Interviewer: The target is a YbaB/EbfC family nucleoid-associated protein from Flavicella.

Target sequence: MEKNAKEILSELEKTQAKIVSKKEHLRTVFIDGESGNGLVVATITGNKKVVNIAIDDSVLNNRSVLEEHLITALNDALDKASDIREKEISNIKKEEFPYVLNF

Starting minibinder: HNSKKKRKEEDEEAIKEFIEQMIIIIRKQIMYIIKIIIALIKAIKAGGNKKNKEEIKELKKELKENIEILKRMIKLGPDIVKAL

In silico complex, binder last:
Amino acid sequence: MEKNAKEILSELEKTQAKIVSKKEHLRTVFIDGESGNGLVVATITGNKKVVNIAIDDSVLNNRSVLEEHLITALNDALDKASDIREKEISNIKKEEFPYVLNF
Amino acid sequence: HNSKKKRKEEDEEAIKEFIEQMIIIIRKQIMYIIKIIIALIKAIKAGGNKKNKEEIKELKKELKENIEILKRMIKLGPDIVKAL
């Protein structure tokens, strides 16, 4: 059954709203990155805001080692956030576009 | 990684298909608007009796509504692509 122009526009508006809603949900997702099997743990949101850093006392004695673990933990968290975002957007393309576009 | 590359290629193809379908939809809406305009011109040429005046008023309303739909479609398509 062929959709009329108003129905097509409504479906497009719903698709846009779903994309926006999914991106807003990422602000509420917490992601942990770690270094040294948990000696340093960085926690960020899906929108890449740093929320917490936990540091084991054993790495406080060497500035260079601490800096290296911090960088590693933060980059690990950032990489995970990027992967989650890419996966969520790809899922929207796979689920919505083939069915919405078949007019 | 091969999985990531395959996902990007599938995503790009989905966007292309979306754009192609949007062009088809917009063309169909333009053709419909042209049909309304032709009907309006015929009603105007037929003269100003009461029945024709009511038909002209109805066609003008339909024309305005369908132009608005077209404007929203033209804006929304690129907005969806940008949001991705």

All structures and binding effects here are computational predictions, not experimental measurements.

What happens with I25T in the binder?

Designer: Predicted affinity falls sharply, and the model cannot place the binder reliably. I25, in the first helix, rests against target I8 and F103. Threonine is smaller and polar, so it probably covers those hydrophobic side chains poorly. The parent sequence keeps I25.

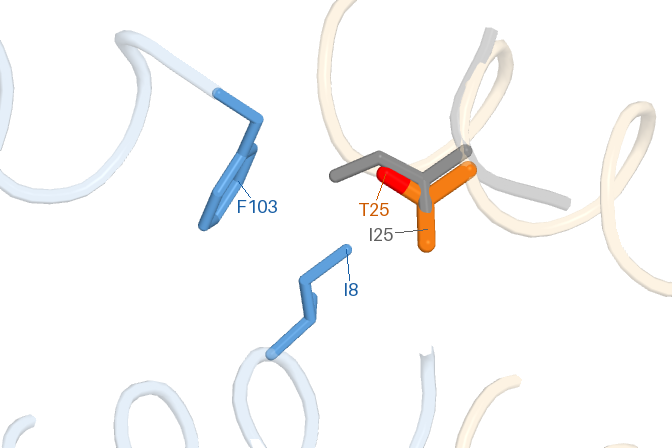
I25T laid onto the earlier pose near target I8 and F103, with the old side chain gray, the new one orange and target residues blue. These views use one predicted model apiece and draw its polar contacts as dashes; the description keeps to bonds found in a majority of the models.

Interviewer: What about M73L+L76V, in the second helix?

Designer: Predicted binding is stronger, and this becomes the parent sequence. Position 73 trades target A5 and I8 for L9, while V76 keeps target L12 and E13 but lets go of Q16. Binder A83 picks up target I19, although the first helix loses contacts with target E86 and S90. The compact, branched side chains may seat the helix better, but neither can be credited alone.

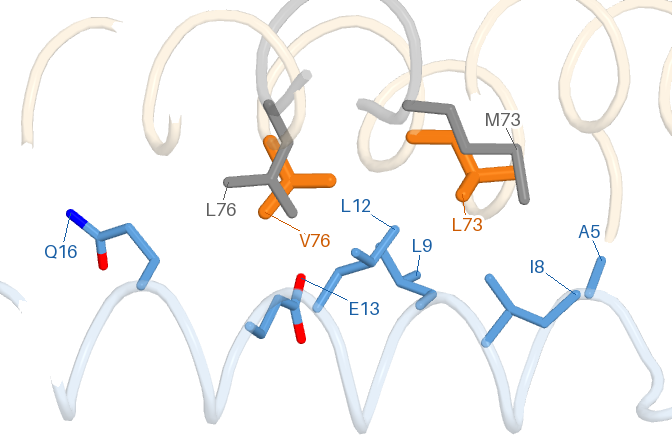
M73L+L76V with target A5, I8, L9, L12, E13 and Q16.

Interviewer: How does E17A+Q21I+A83L compare?

Designer: It is predicted to be neutral, so the parent sequence stays. Binder position 17 makes no lasting contact either way. I21 retains target L101 but loses F103, while L83 adds target V20 to the I19 contact and keeps the backbone hydrogen bond to K23. Binder F18 also loses target L101, so gains and losses may cancel.

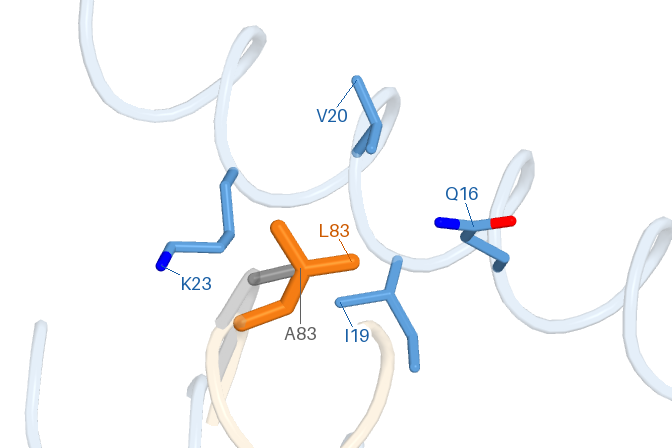
A83L with target Q16, I19, V20 and K23.

Interviewer: And K28R+R72V?

Designer: That pair is predicted to destabilize the complex greatly, leaving no trustworthy binding mode, and is dropped. Binder K28 forms a salt bridge with target E2, which arginine could in principle preserve. Binder R72 lies against target L9 and pairs its charge with E13. Valine has neither that reach nor that charge, making it the likelier cause, though the two are not separated.

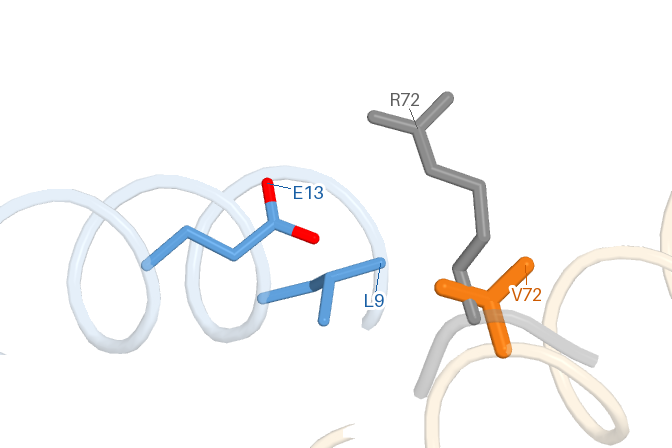
R72V with target L9 and E13.

Interviewer: What does I69D+A83Y do?

Designer: Predicted binding is much weaker, with no dependable placement, so neither is kept. Binder I69 sits against target A5, K6 and L9, and aspartate would put a charge on a largely nonpolar contact. Tyrosine may also be too bulky where binder A83 meets target I19 and K23. Either could be responsible.

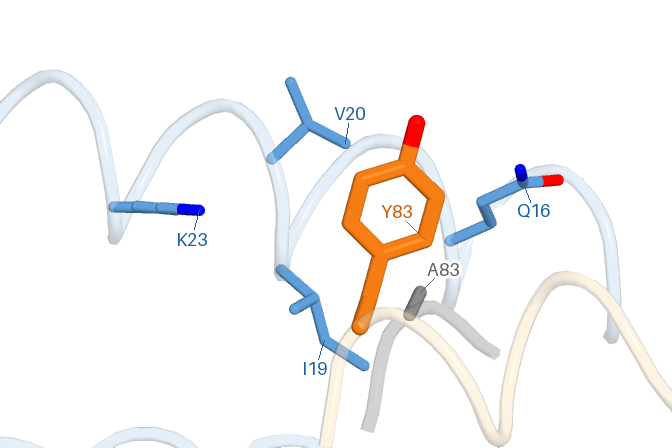
A83Y with target Q16, I19, V20 and K23.

Interviewer: How about D11H+A14F+E17A, all in the first helix?

Designer: Predicted affinity rises, giving a new parent sequence. Binder A14 has no steady partner, whereas F14 reaches target K93, F97, V100 and L101. H11 replaces the salt bridge to target K93 with a hydrogen bond, and A17 just grazes target V100. Binder F18 and Q21 lose target L101, and Q21 also loses F103. An aromatic ring filling a hydrophobic patch is a plausible explanation, but the gain belongs to the trio.

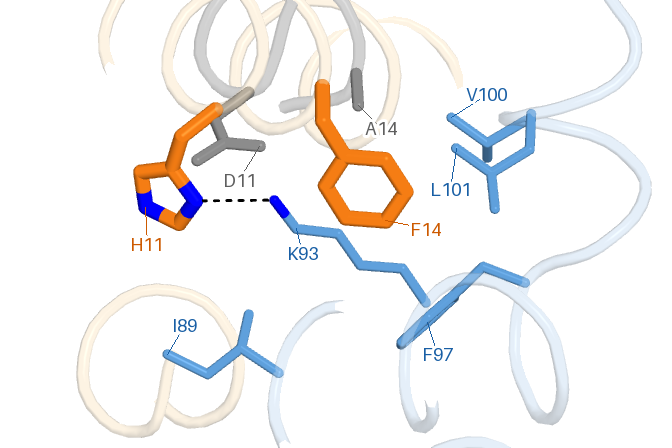
D11H+A14F with target I89, K93, F97, V100 and L101.

Interviewer: What follows from F14L+A17N?

Designer: Predicted binding is reduced, and the parent sequence stands. L14 still touches target K93 and F97 but no longer reaches V100 or L101, and N17 loses the faint V100 contact. New contacts elsewhere, including binder I25 with target F103 and binder K28 with target E2, do not compensate. Leucine seems too small for this patch, though the polar asparagine may contribute.

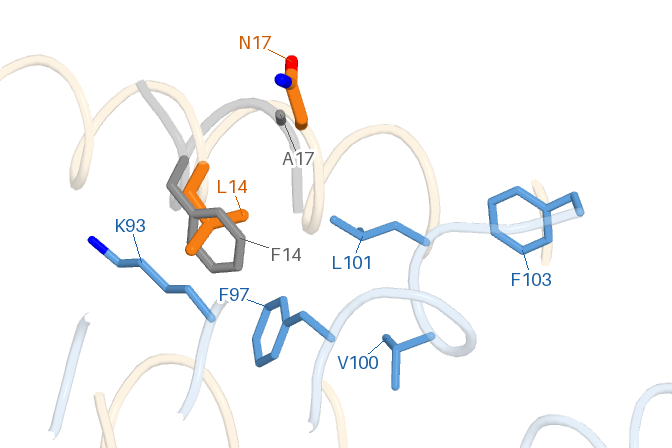
F14L+A17N with target K93, F97, V100, L101 and F103.

Interviewer: And H11T+M22F?

Designer: This candidate is predicted to be deleterious and is set aside. T11 gives up the hydrogen bond to target K93 for one to E86, and touches I89. F22 meets target L12 just as methionine does, so its ring finds no new partner. Binder R7 loses its salt bridge to target E86, and binder F14 exchanges target V100 for F103. With other contacts also gained, the cause remains unclear.

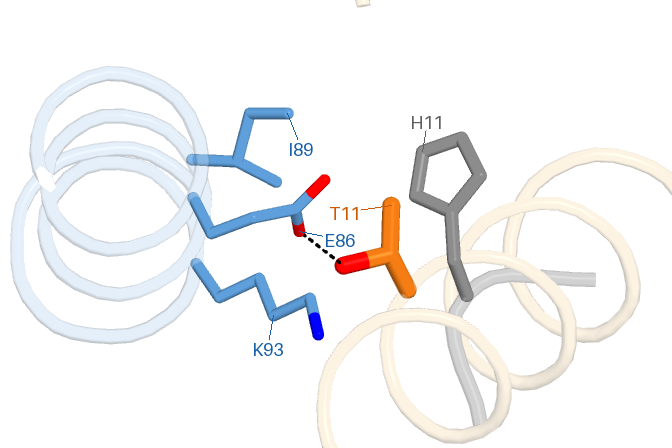
H11T with target E86, I89 and K93.

Interviewer: What does Q21I do on its own?

Designer: It is predicted to stabilize the complex, and it joins the parent sequence. Glutamine only brushes target V100, while isoleucine nestles against Y99, V100 and F103, and binder E20 gains F103 too. A branched hydrocarbon suits that aromatic and aliphatic surface. The earlier neutral candidate also carried Q21I, but with A83L and without H11 or F14, so its value may depend on context.

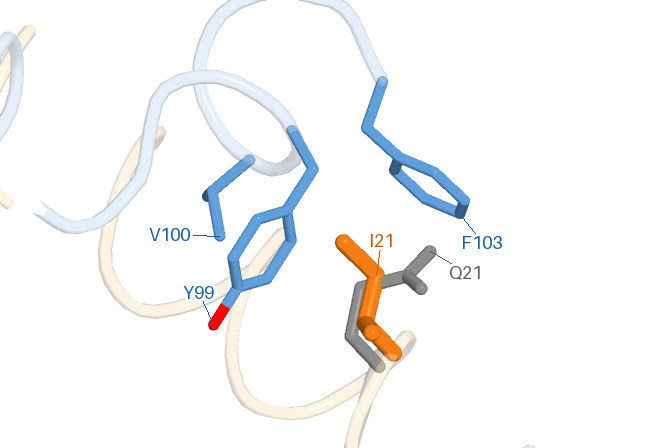
Q21I with target Y99, V100 and F103.

Interviewer: What is the effect of L70H?

Designer: Predicted binding is essentially unchanged, and L70 stays. Although this position lies in the binder's second helix, neither side chain steadily contacts the target, which probably explains the tolerance. Binder R7 loses a contact with target E86 at no evident cost.

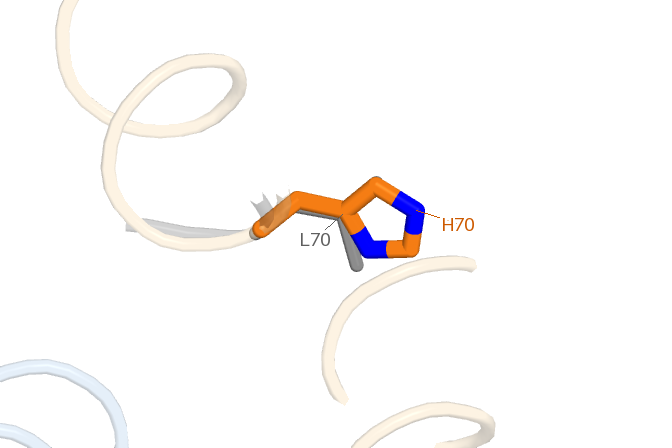
L70H, with no target residue close enough to be drawn.

Interviewer: And A83K?

Designer: Predicted affinity drops steeply, so it is not carried forward. The binder shifts position, and K83 only skims target Q16 and V20, losing alanine's I19 contact and backbone hydrogen bond to K23. Binder E20 also loses target F103, and binder I69 loses target L9. Leucine appears tolerated at 83, so the trouble is more likely lysine's charge, beside a hydrophobic patch and target K23, than bulk alone.

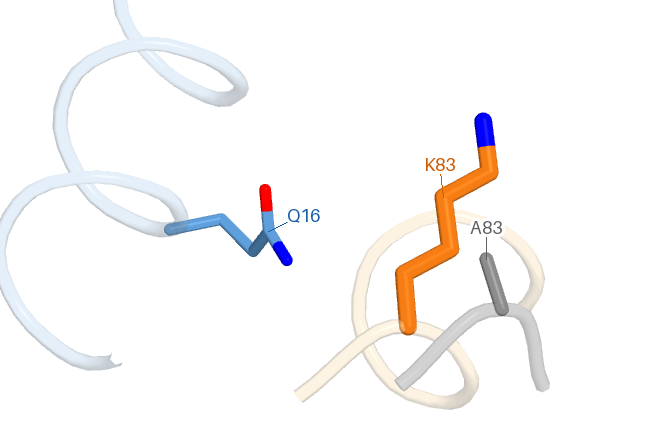
A83K near target Q16, with the old binder laid onto the new pose.

Interviewer: How does R72F+D79M fare?

Designer: It is predicted to be strongly deleterious, yields no reliable complex and is discarded. Phenylalanine might cover target L9, but it cannot reproduce binder R72's salt bridge with target E13. M79 also replaces the aspartate lying against target Q16. As with R72V, a second substitution prevents assigning the loss to position 72 alone.

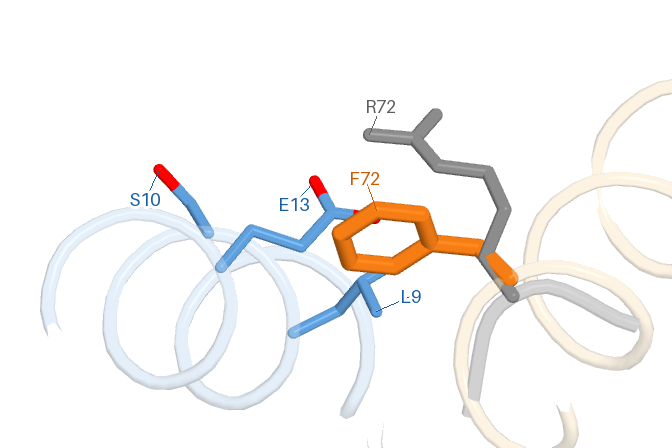
R72F laid onto the earlier pose, with target L9, S10 and E13.

Interviewer: What about F14L+F18L?

Designer: Predicted binding is far weaker, so the parent sequence keeps both rings. L14 holds only target K93, losing F97, V100 and L101. Binder F18 lies against target F97 and V100, whereas L18 hardly reaches F97. Binder E20 and I21 lose target F103 and Y99, respectively. Both candidates with F14L do worse, suggesting that this surface needs more than leucine's hydrophobicity, perhaps a broad aromatic face.

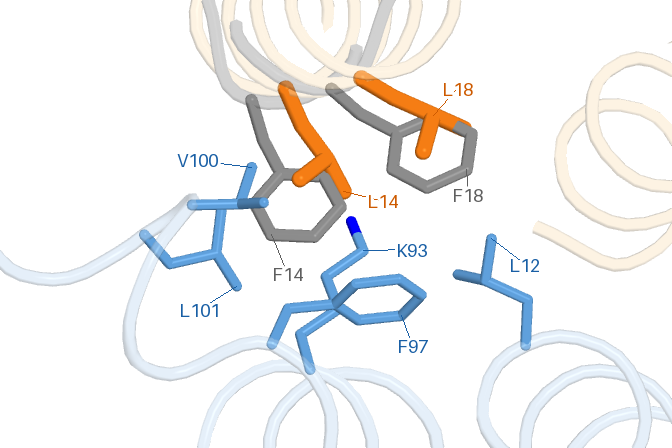
F14L+F18L with target L12, K93, F97, V100 and L101.

Interviewer: And N49S+A83L?

Designer: The predicted effect is neutral, and neither is adopted. Position 49 sits in a binder loop with no steady target contact before or after. L83 adds target V20 alongside I19 but loses the backbone hydrogen bond to K23. Binder D79 and L84 lose target Q16 and I19, respectively, which may offset the extra packing.

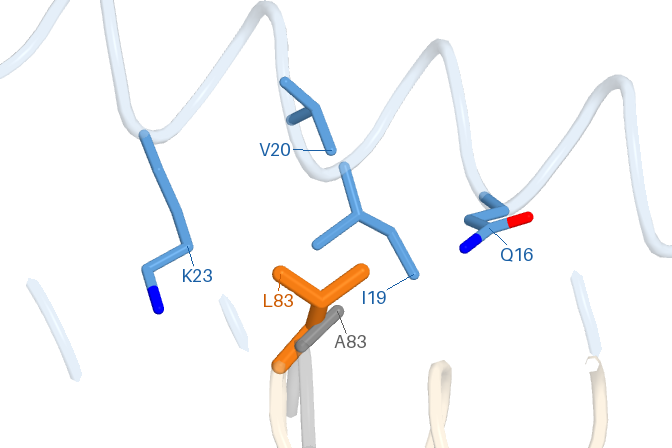
A83L with target Q16, I19, V20 and K23.

Interviewer: What happens with R72N+L84S?

Designer: Predicted binding is greatly reduced, with no credible docking arrangement, and the parent sequence is retained. Asparagine is too short and uncharged to mimic binder R72 against target L9 and E13. Serine removes the hydrophobic side chain with which L84, at the binder's tip, meets target I19. Every candidate replacing R72 fares badly, though each carries another substitution.

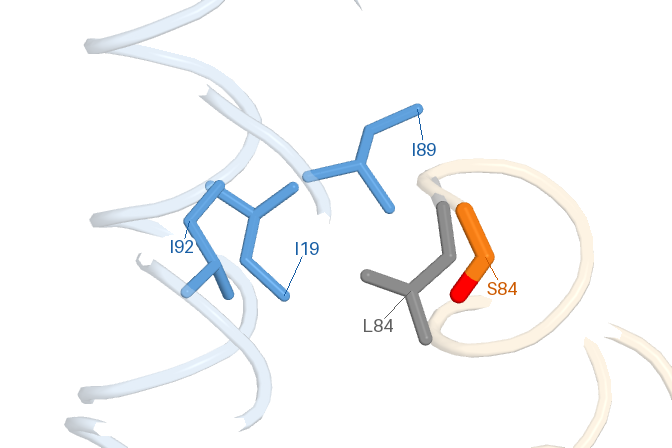
L84S laid onto the earlier pose, with target I19, I89 and I92.

Interviewer: How does A83L+L84M turn out?

Designer: Predicted binding is improved, and this becomes the parent sequence. Where L84 touches only target I19, the longer, flexible methionine also reaches I92, K93 and F97. L83 covers target I19 and V20, and its backbone hydrogen bond moves from K23 to R85. Binder V76 regains target Q16, and binder D79 now hydrogen-bonds to it. The earlier candidates with A83L are neutral, which points to M84, although the two may work together.

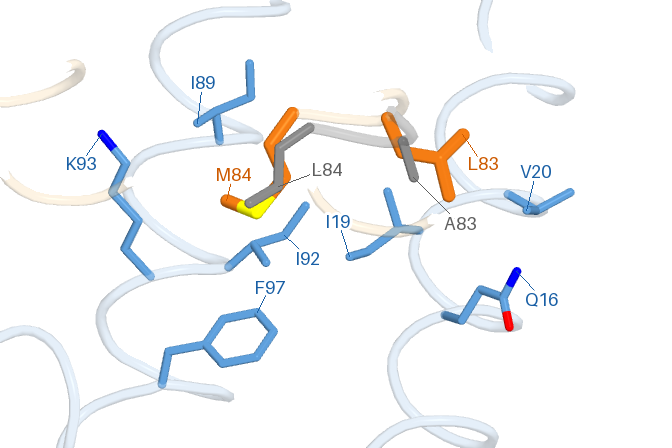
A83L+L84M with target Q16, I19, V20, I89, I92, K93 and F97.

Interviewer: Which design is best overall?

Designer: That one, carrying D11H+A14F+E17A+Q21I+M73L+L76V+A83L+L84M. Its predicted binding is far stronger than the starting design's, and its interface is modelled with confidence.

Final sequence: HNSKKKRKEEHEEFIKAFIEIMIIIIRKQIMYIIKIIIALIKAIKAGGNKKNKEEIKELKKELKENIEILKRLIKVGPDIVKLM

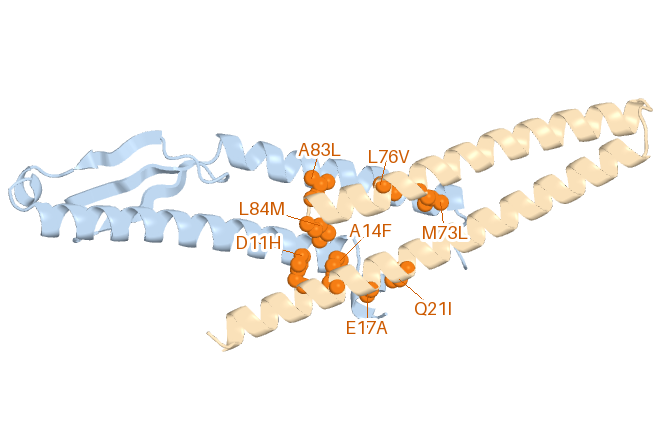
The whole final complex, with the target pale blue, the binder pale orange and side chains that differ from the start as orange spheres.

Interviewer: What does this target want from a binder?

Designer: The predictions favor a mostly hydrophobic face spread across two helices. On the first, they favor aromatic F14 and F18 against target F97 and V100, branched I21 against target Y99, V100 and F103, and I25 against target I8. On the second, binder I69, L73, V76 and I80 supply aliphatic packing along the target helix from A5 to Q16. At the tip, L83 with a flexible M84 covers target I19 and V20 and reaches toward I92 and F97.

Polar contacts accompany that packing: binder R72 with target E13, binder H11 with target K93, binder R7 with target E86, and binder D79 with target Q16. Binder positions 49 and 70 appear tolerant of the substitutions tried.

The clearest things the predictions disfavor are threonine at binder position 25 and lysine at 83. From combined substitutions, and so with less certainty, they also argue against shrinking the rings at 14 and 18, replacing R72, placing aspartate at 69 or serine at 84, and putting tyrosine at 83.